The binder, a nanobody, covers a helical surface on the small subunit of exodeoxyribonuclease 7 from a Clostridiales bacterium. Much of this surface is hydrophobic, with acidic and other polar side chains along its edges.

Target: MAEKRKKEPEKMTFEEASARLEEIVNTLETGAEPLDKMLALYEEGTALLRRANALLSDAEARVQKVTPEGETVPFEG

Starting nanobody: QVKLEESGGGLVQAGRSLRLSCAASEHTFIFYNMGWFRQAPGKERESVAVINFDGGSTSYADSVKGRFTISRDNAKKTLYLQMNSLKPEDTAVYYCAAKLVVRSNFTSWGQGTQVTVSS

Predicted structure:
């Protein structure tokens, strides 16, 4: 079942996207990479950030819409 | 860690306005959710306002809703707090804070700026 293959951002779990994003941001903040690599990391980081945010937003929307009569149920945090 | 520095605090008469700024040192600013916190003498530090990395979501403490507005300018790496209709109870040291979206706690903090509201 599990194999080593590249995951697209839209197939990542929140935890996977979050771990990679944290790694990217740490690398960017150390500033040790060539400019081309830094720019690539910014692009990847931006994609992962949007993926993580989309997962959070989707989860919130589904909680609000899950009732038998279509009632909105407040999310208690 | 991104480094943060607040400015814009001061002494102001009740009912008037101030605008706080928070400058970030790193271009990684765009990856962080940001917040303003405040601590009055003898009180616990409390959340005032939070804004997500792209500015699309904001939240506020009930005590400041309708009076305070959080915003950010990612091109300038700057976070703002517009404070209108200030009250003496808004007197506090205000802190800028940052966290990655995946973190539950803010991990980077500024040194704070004093806001004093007199009657």

Residues are numbered sequentially along each chain, not by an antibody scheme. One helical stretch of the target presents F14, S18, L21, E22, V25, L28 and E29, and another presents Y42, G45, L49 and N53. The nanobody meets them mainly with its three variable loops, CDR1, CDR2 and CDR3, and all substitutions are in the nanobody. Every structure and every change in binding described here is a model's prediction, not a measurement. Each mutant is built on the best design so far and compared with it.

## Mutant 1: S104P and N105S

The calculation is indifferent to S104P and N105S. Neither CDR3 position makes steady contact with the target before or after, which probably explains why even a rigid proline is tolerated. The starting design stays in place.

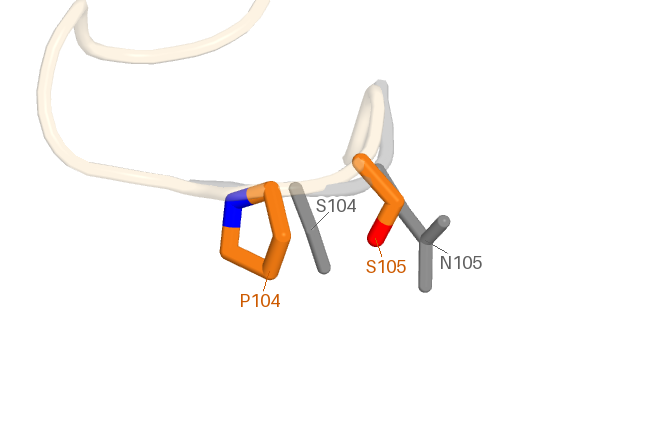
S104P and N105S, with old side chains in gray and new ones in orange; target residues, blue in these close-ups, are too distant to appear here. Each close-up shows one of several predicted models, with close polar atoms joined by dashes; some don't hold up in repeat predictions, and the text doesn't count them.

## Mutant 2: F53Y

F53Y, in CDR2, is neither favored nor disfavored. Tyrosine lies against the target's L49 and N53 just as phenylalanine does, so the shared ring appears to do the work and the hydroxyl to add little. F53 is retained.

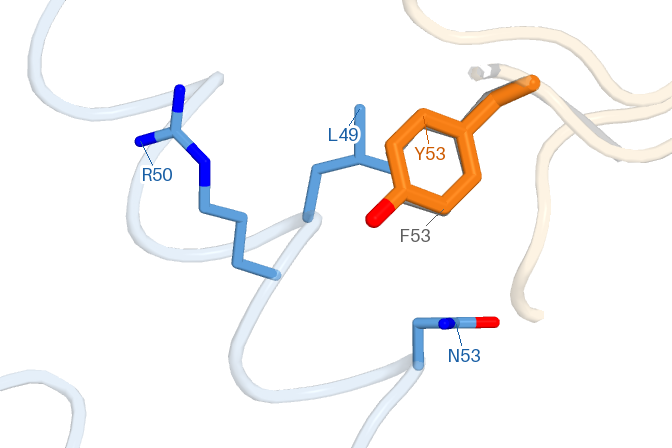
F53Y beside target residues L49, R50 and N53.

## Mutant 3: F31K, F53W and L100T

The combination of F31K, F53W and L100T is strongly disfavored by the calculation, and the model cannot place the mutant reliably. In the starting design, F31 of CDR1 sits among the target's L21, V25, L28, Y42, G45 and L49, while L100 of CDR3 rests on target E22 and V25. A charged lysine is a poor match for that greasy hollow, but the bulkier W53 and the smaller, more polar T100 may also contribute.

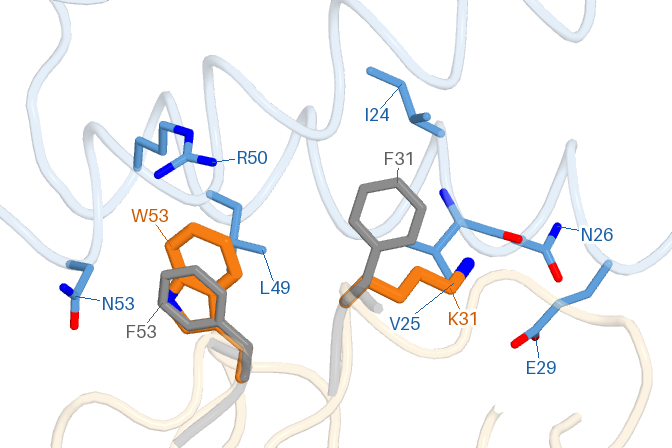
F31K and F53W, laid onto the earlier design's pose, near target V25, E29, L49 and N53.

## Mutant 4: T28S, F31I and F53W

T28S, F31I and F53W together are also heavily disfavored, with no dependable binding geometry. The binder's T28, in CDR1, touches the target's V25, L28 and E29 and hydrogen-bonds to E29; serine keeps the hydroxyl but lacks the methyl group. Isoleucine at 31 is hydrophobic but branched rather than flat. Shape may therefore matter, although the three effects cannot be separated.

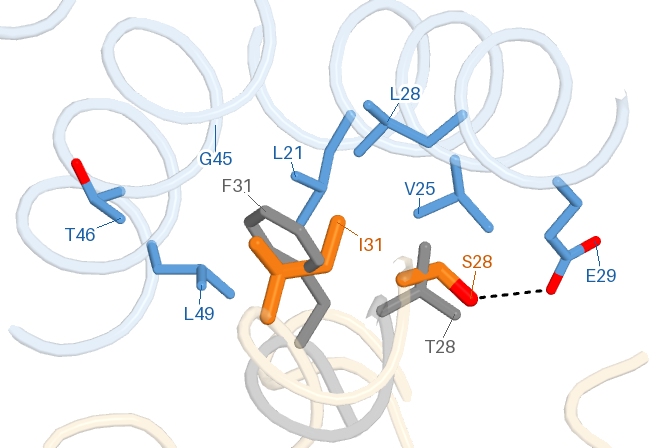
F31I and T28S with target L21, V25, L28, E29 and L49.

## Mutant 5: I30Y, F31T and N52G

The calculation strongly disfavors I30Y with F31T and N52G, and leaves the binder's position uncertain. Beforehand, I30 in CDR1 leans on target Y42, and N52 in CDR2 only grazes target N53. Exchanging the ring at 31 for a small threonine is a plausible cause, since that ring has the broadest contact of the three.

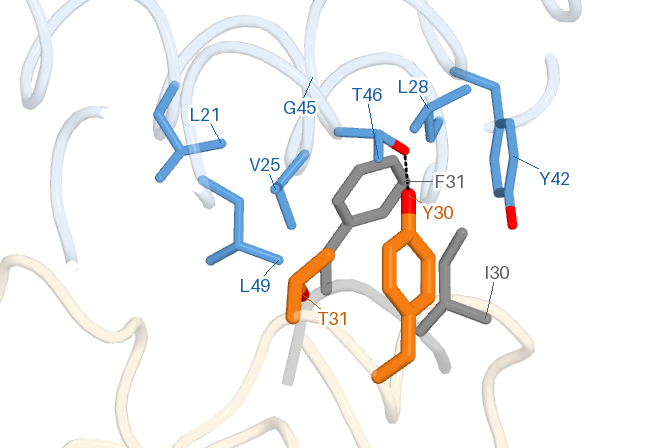
F31T and I30Y with target V25, L28, Y42 and L49.

## Mutant 6: F31N and N52L

Pairing F31N with N52L is sharply disfavored, and again no trustworthy complex emerges. Position 52 has little contact to lose, whereas asparagine at 31 offers a polar amide to a largely nonpolar hollow. Suspicion falls mainly on F31N.

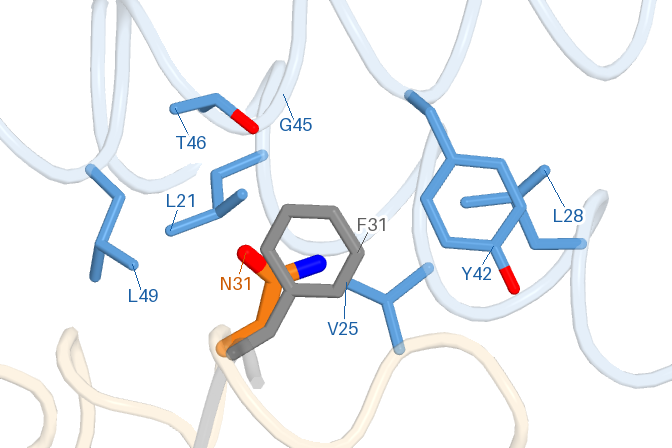
F31N, laid onto the earlier design's pose, among target L21, V25, L28, Y42 and L49.

## Mutant 7: I30A, S59R and V102M

I30A, S59R and V102M are together favored by the calculation. In CDR3, the longer M102 keeps valine's contacts with target F14 and S18 and also reaches L21, which the binder's F31 no longer touches. In CDR2, where S59 had no steady partner, R59 forms a salt bridge with target E60. A30 merely brushes target Y42 and L49. The added hydrophobic reach and the charge pair could each explain the gain, and all three substitutions pass into the best design so far.

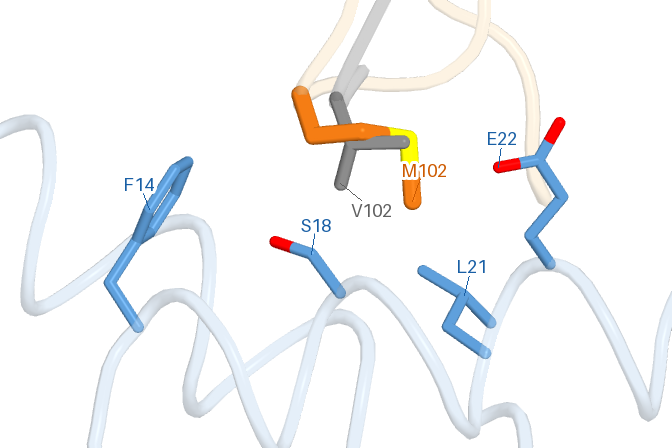
V102M with target F14, S18, L21 and E22.

## Mutant 8: F31Q, K99N and L100I

A mutant carrying F31Q, K99N and L100I is strongly disfavored and has no well-defined placement. K99, in CDR3, had only skimmed target G77, and L100I changes the shape of the side chain beside target E22 and V25 while keeping it nonpolar. The likeliest problem is glutamine in place of the ring that contacts target V25, L28, Y42, G45, T46 and L49.

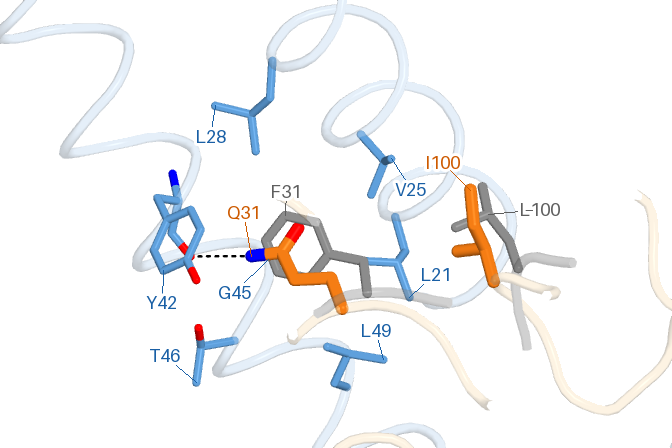
F31Q and L100I with target L21, V25, L28, Y42 and L49.

## Mutant 9: K99H, M102K and S104K

Three CDR3 substitutions, K99H, M102K and S104K, are jointly disfavored by the calculation. K102 still touches target S18 but gives up F14 and L21, while H99 and K104 make only glancing contact around target T72. The binder shifts, and its V101 leaves target L49. A charged tip probably suits the hydrophobic patch less well than methionine does, so this set is dropped.

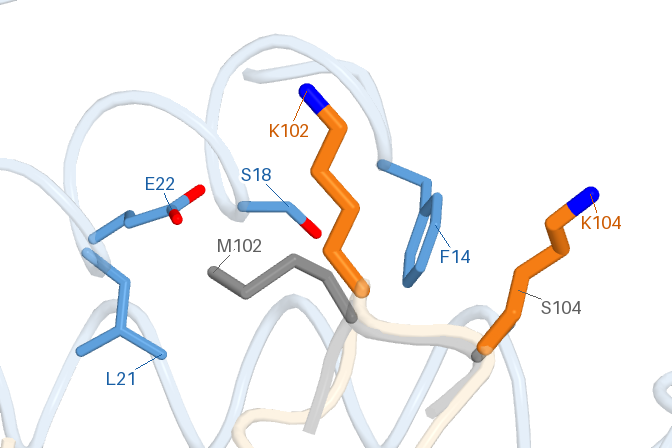
M102K and S104K, shown with target F14, S18, L21 and E22.

## Mutant 10: F53V

On its own, F53V is disfavored. The short valine touches target L49 but no longer reaches N53. The binder also moves, so that its F31 gains target L21 and loses L28 and T46. The ring at 53 may help to hold CDR1 in position as well as making contacts of its own.

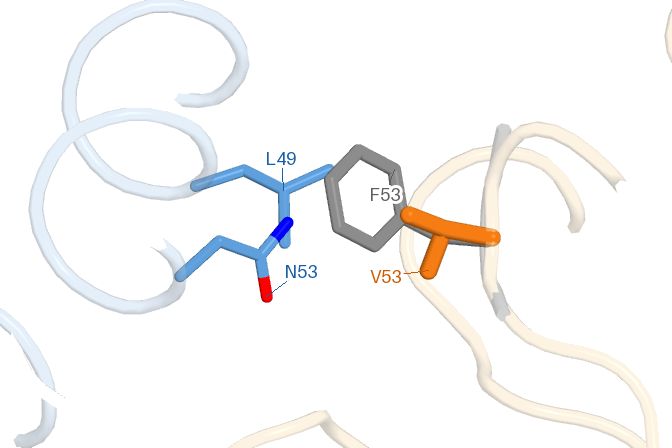
F53V beside target L49 and N53.

## Mutant 11: F53M

The calculation strongly disfavors F53M. Methionine likewise keeps target L49 and loses N53. Elsewhere, the binder's F31 loses target T46 and its E26 comes against target E29. Since tyrosine is tolerated here, a flat aromatic ring seems to matter more than hydrophobicity alone. The contacts do not clearly explain why methionine fares worse than valine.

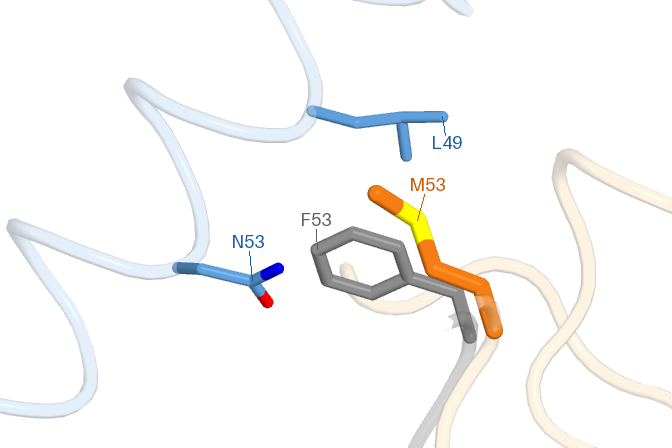
F53M beside target L49 and N53.

## Mutant 12: R103H

R103H, in CDR3, is favored by the calculation. Arginine's salt bridge with target E22 gives way to a hydrogen bond from histidine to the same residue. The contacts alone do not account for the gain, though a shorter, less flexible side chain may fit this edge more easily. H103 joins the best design so far.

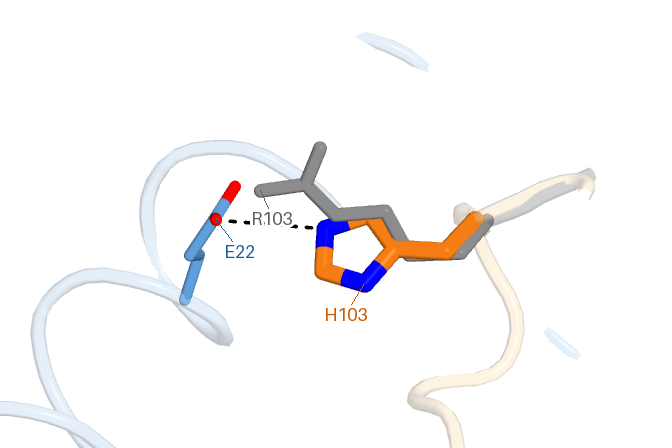
R103H with target E22.

## Mutant 13: T28L and F31R

Combining T28L with F31R is heavily disfavored, and the model settles on no reliable arrangement. Leucine at 28 cannot supply threonine's side-chain hydrogen bond to target E29, and arginine brings a charge to the hollow lined by target V25, L28 and L49. Either could be damaging.

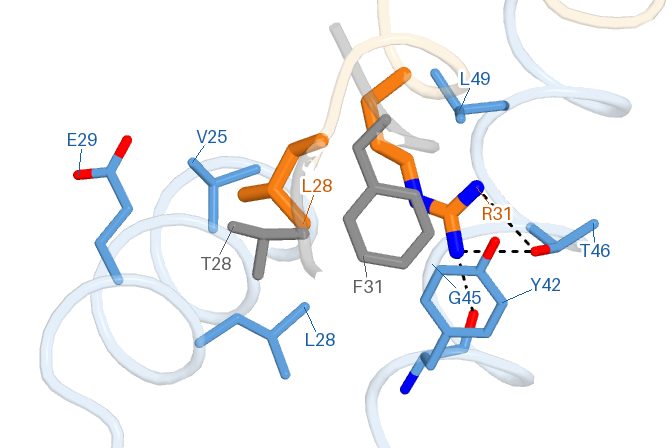
F31R and T28L with target V25, L28, E29, Y42 and L49.

## Mutant 14: T28P, F53W and N105D

T28P, F53W and N105D are strongly disfavored as a set. P28 touches target V25, L28 and Y42 but loses the hydrogen bond to E29, and the backbone of the neighboring H27 loses its bond to target Y42. W53 contacts target L49 and R50 rather than L49 and N53, while position 105 stays clear of the target. Even with F31 present, the lost hydrogen bonds or the larger ring at 53 may be enough to spoil the fit.

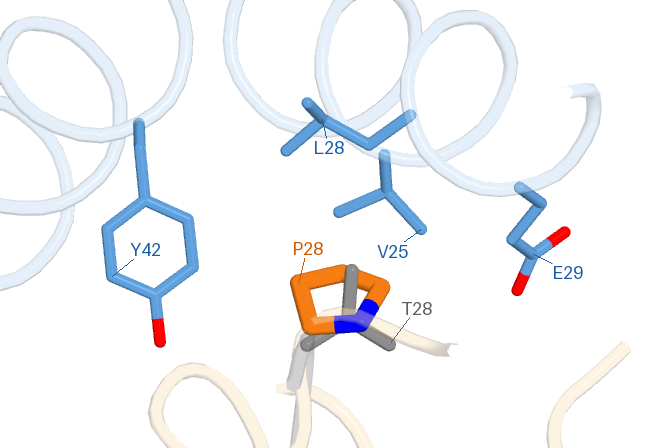
T28P with target V25, L28, E29 and Y42.

## Mutant 15: Y32R

The single CDR1 substitution Y32R is disfavored by the calculation. Tyrosine both covers target V25 and hydrogen-bonds to E29, whereas arginine makes a salt bridge with E29 and abandons V25. The binder's H103 also loses its bond to target E22. The new charge pair apparently does not repay these losses, and Y32 stays.

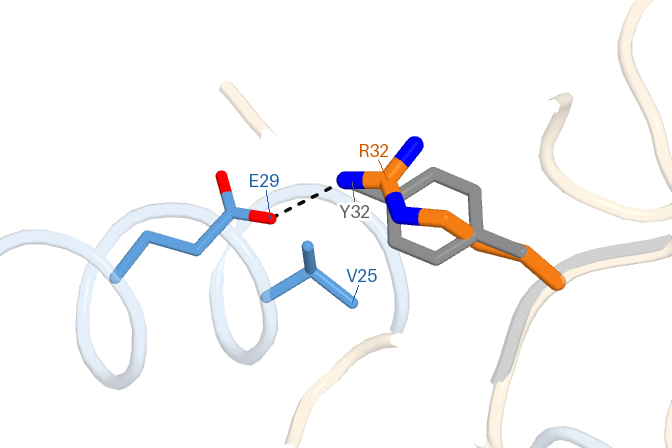
Y32R with target V25 and E29.

## Mutant 16: H27M and V101L

The calculation favors H27M together with V101L. In CDR1, M27 lies against target Y42, replacing a backbone hydrogen bond with nonpolar contact. In CDR3, V101 touches target L49 and L56, while the longer L101 trades L56 for F14, A52 and N53, spanning both helical stretches. Fuller coverage of hydrophobic surface is a reasonable explanation, though neither substitution is tested alone. Both enter the best design so far.

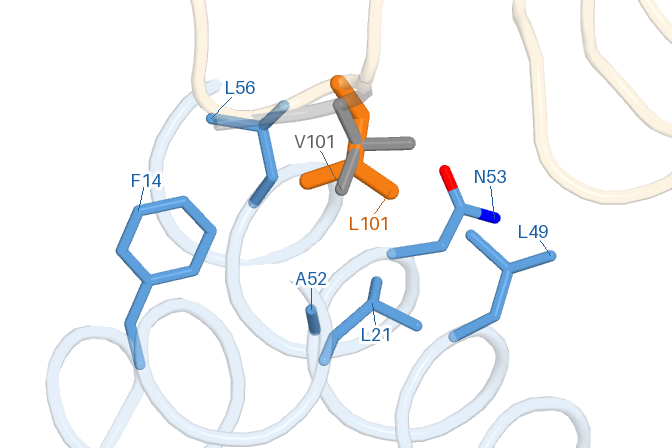
V101L with target F14, L21, L49, A52, N53 and L56.

## Mutant 17: F31L, L101F and M102I

F31L, L101F and M102I in combination are strongly disfavored. L31 still touches target V25, G45 and L49 and adds T46, but misses L28 and Y42. F101 loses target N53, and I102 exchanges F14 and L21 for E22. The binder's T28 also parts from target V25. All three replacements are hydrophobic, which suggests that length and shape count as much as general character.

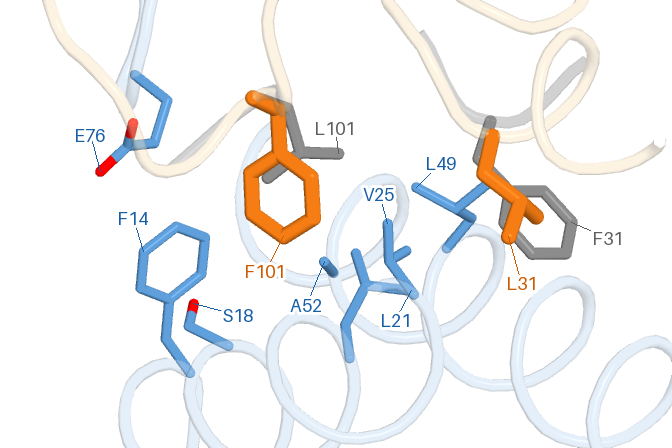
F31L and L101F with target F14, L21, V25, L49 and A52.

## Mutant 18: M27W, F31S and F53Y

The set M27W, F31S and F53Y is sharply disfavored, and its position on the target cannot be trusted. F53Y alone was neutral in the starting design, which points toward CDR1. Serine is probably too small and polar for the hollow at 31, and tryptophan may crowd target Y42.

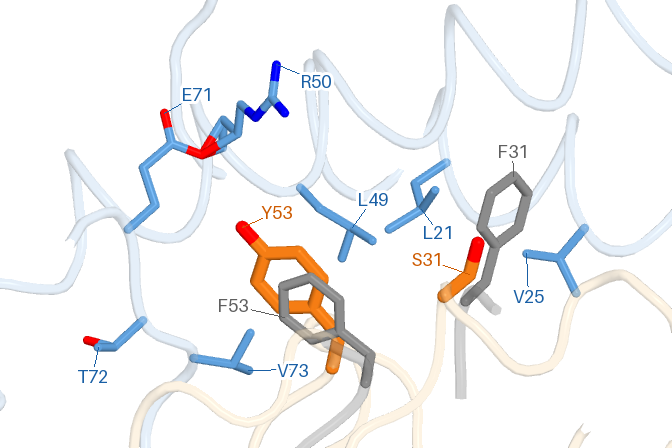
F31S and F53Y with target L21, V25, L49 and R50.

## Mutant 19: L100S and L101R

L100S with L101R is strongly disfavored by the calculation, which finds no convincing way to seat the mutant. These leucines cover target E22 and V25, and F14, L49, A52 and N53, respectively. A small polar residue and a charged one probably cannot replace that coverage, even with CDR1 intact.

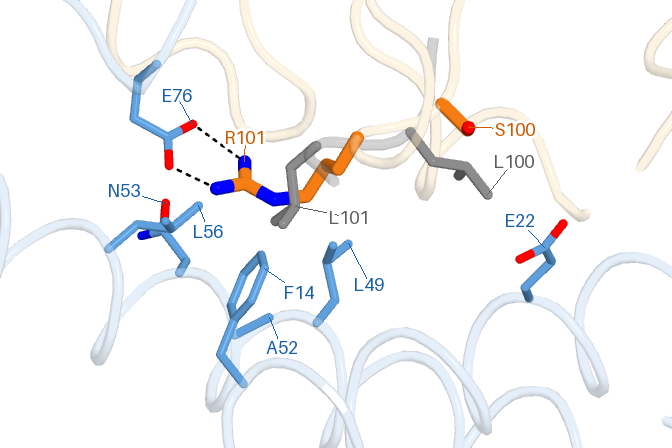
L101R and L100S with target F14, E22, L49, A52 and N53.

## What the target asks of a binder

The best design overall is mutant 16, which carries H27M, I30A, S59R, V101L, V102M and R103H. The calculation favors it strongly over the starting nanobody and models its interface with confidence.

Final nanobody: QVKLEESGGGLVQAGRSLRLSCAASEMTFAFYNMGWFRQAPGKERESVAVINFDGGSTRYADSVKGRFTISRDNAKKTLYLQMNSLKPEDTAVYYCAAKLLMHSNFTSWGQGTQVTVSS

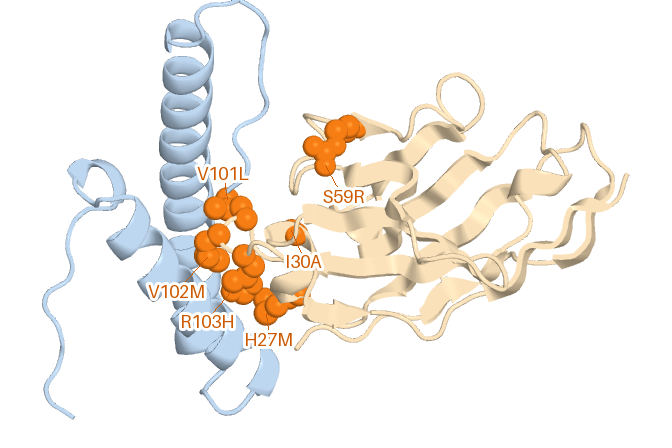
The final complex, with the target in pale blue, the binder in pale orange and the side chains that differ from the start as orange spheres.

The predictions favor phenylalanine at binder position 31, in the hollow formed by target V25, L28, Y42, G45 and L49. Every mutant that replaces it fares far worse, although each carries other substitutions too. Around it, they favor T28 and Y32, which combine contact with target V25 and hydrogen bonds to E29, and they accept methionine at 27 against target Y42. At binder position 53, phenylalanine or tyrosine spans target L49 and N53.

In CDR3, the preferred arrangement is a run of unbranched or leucine-shaped hydrophobic side chains: L100 over target E22 and V25, L101 between F14 and L49, and M102 against F14, S18 and L21. Histidine at 103 is preferred to arginine beside target E22. R59 is carried along, but its salt bridge is not among the final interface contacts, so its value is uncertain.

The predictions argue against polar or charged residues at binder positions 31 and 100 to 102, against valine or methionine at 53, and against giving up the hydrogen bonds to target E29. They do not reward a salt bridge for its own sake. What they favor is closely fitted nonpolar side chains over the hydrophobic center, with neutral hydrogen-bonding groups at its acidic rim.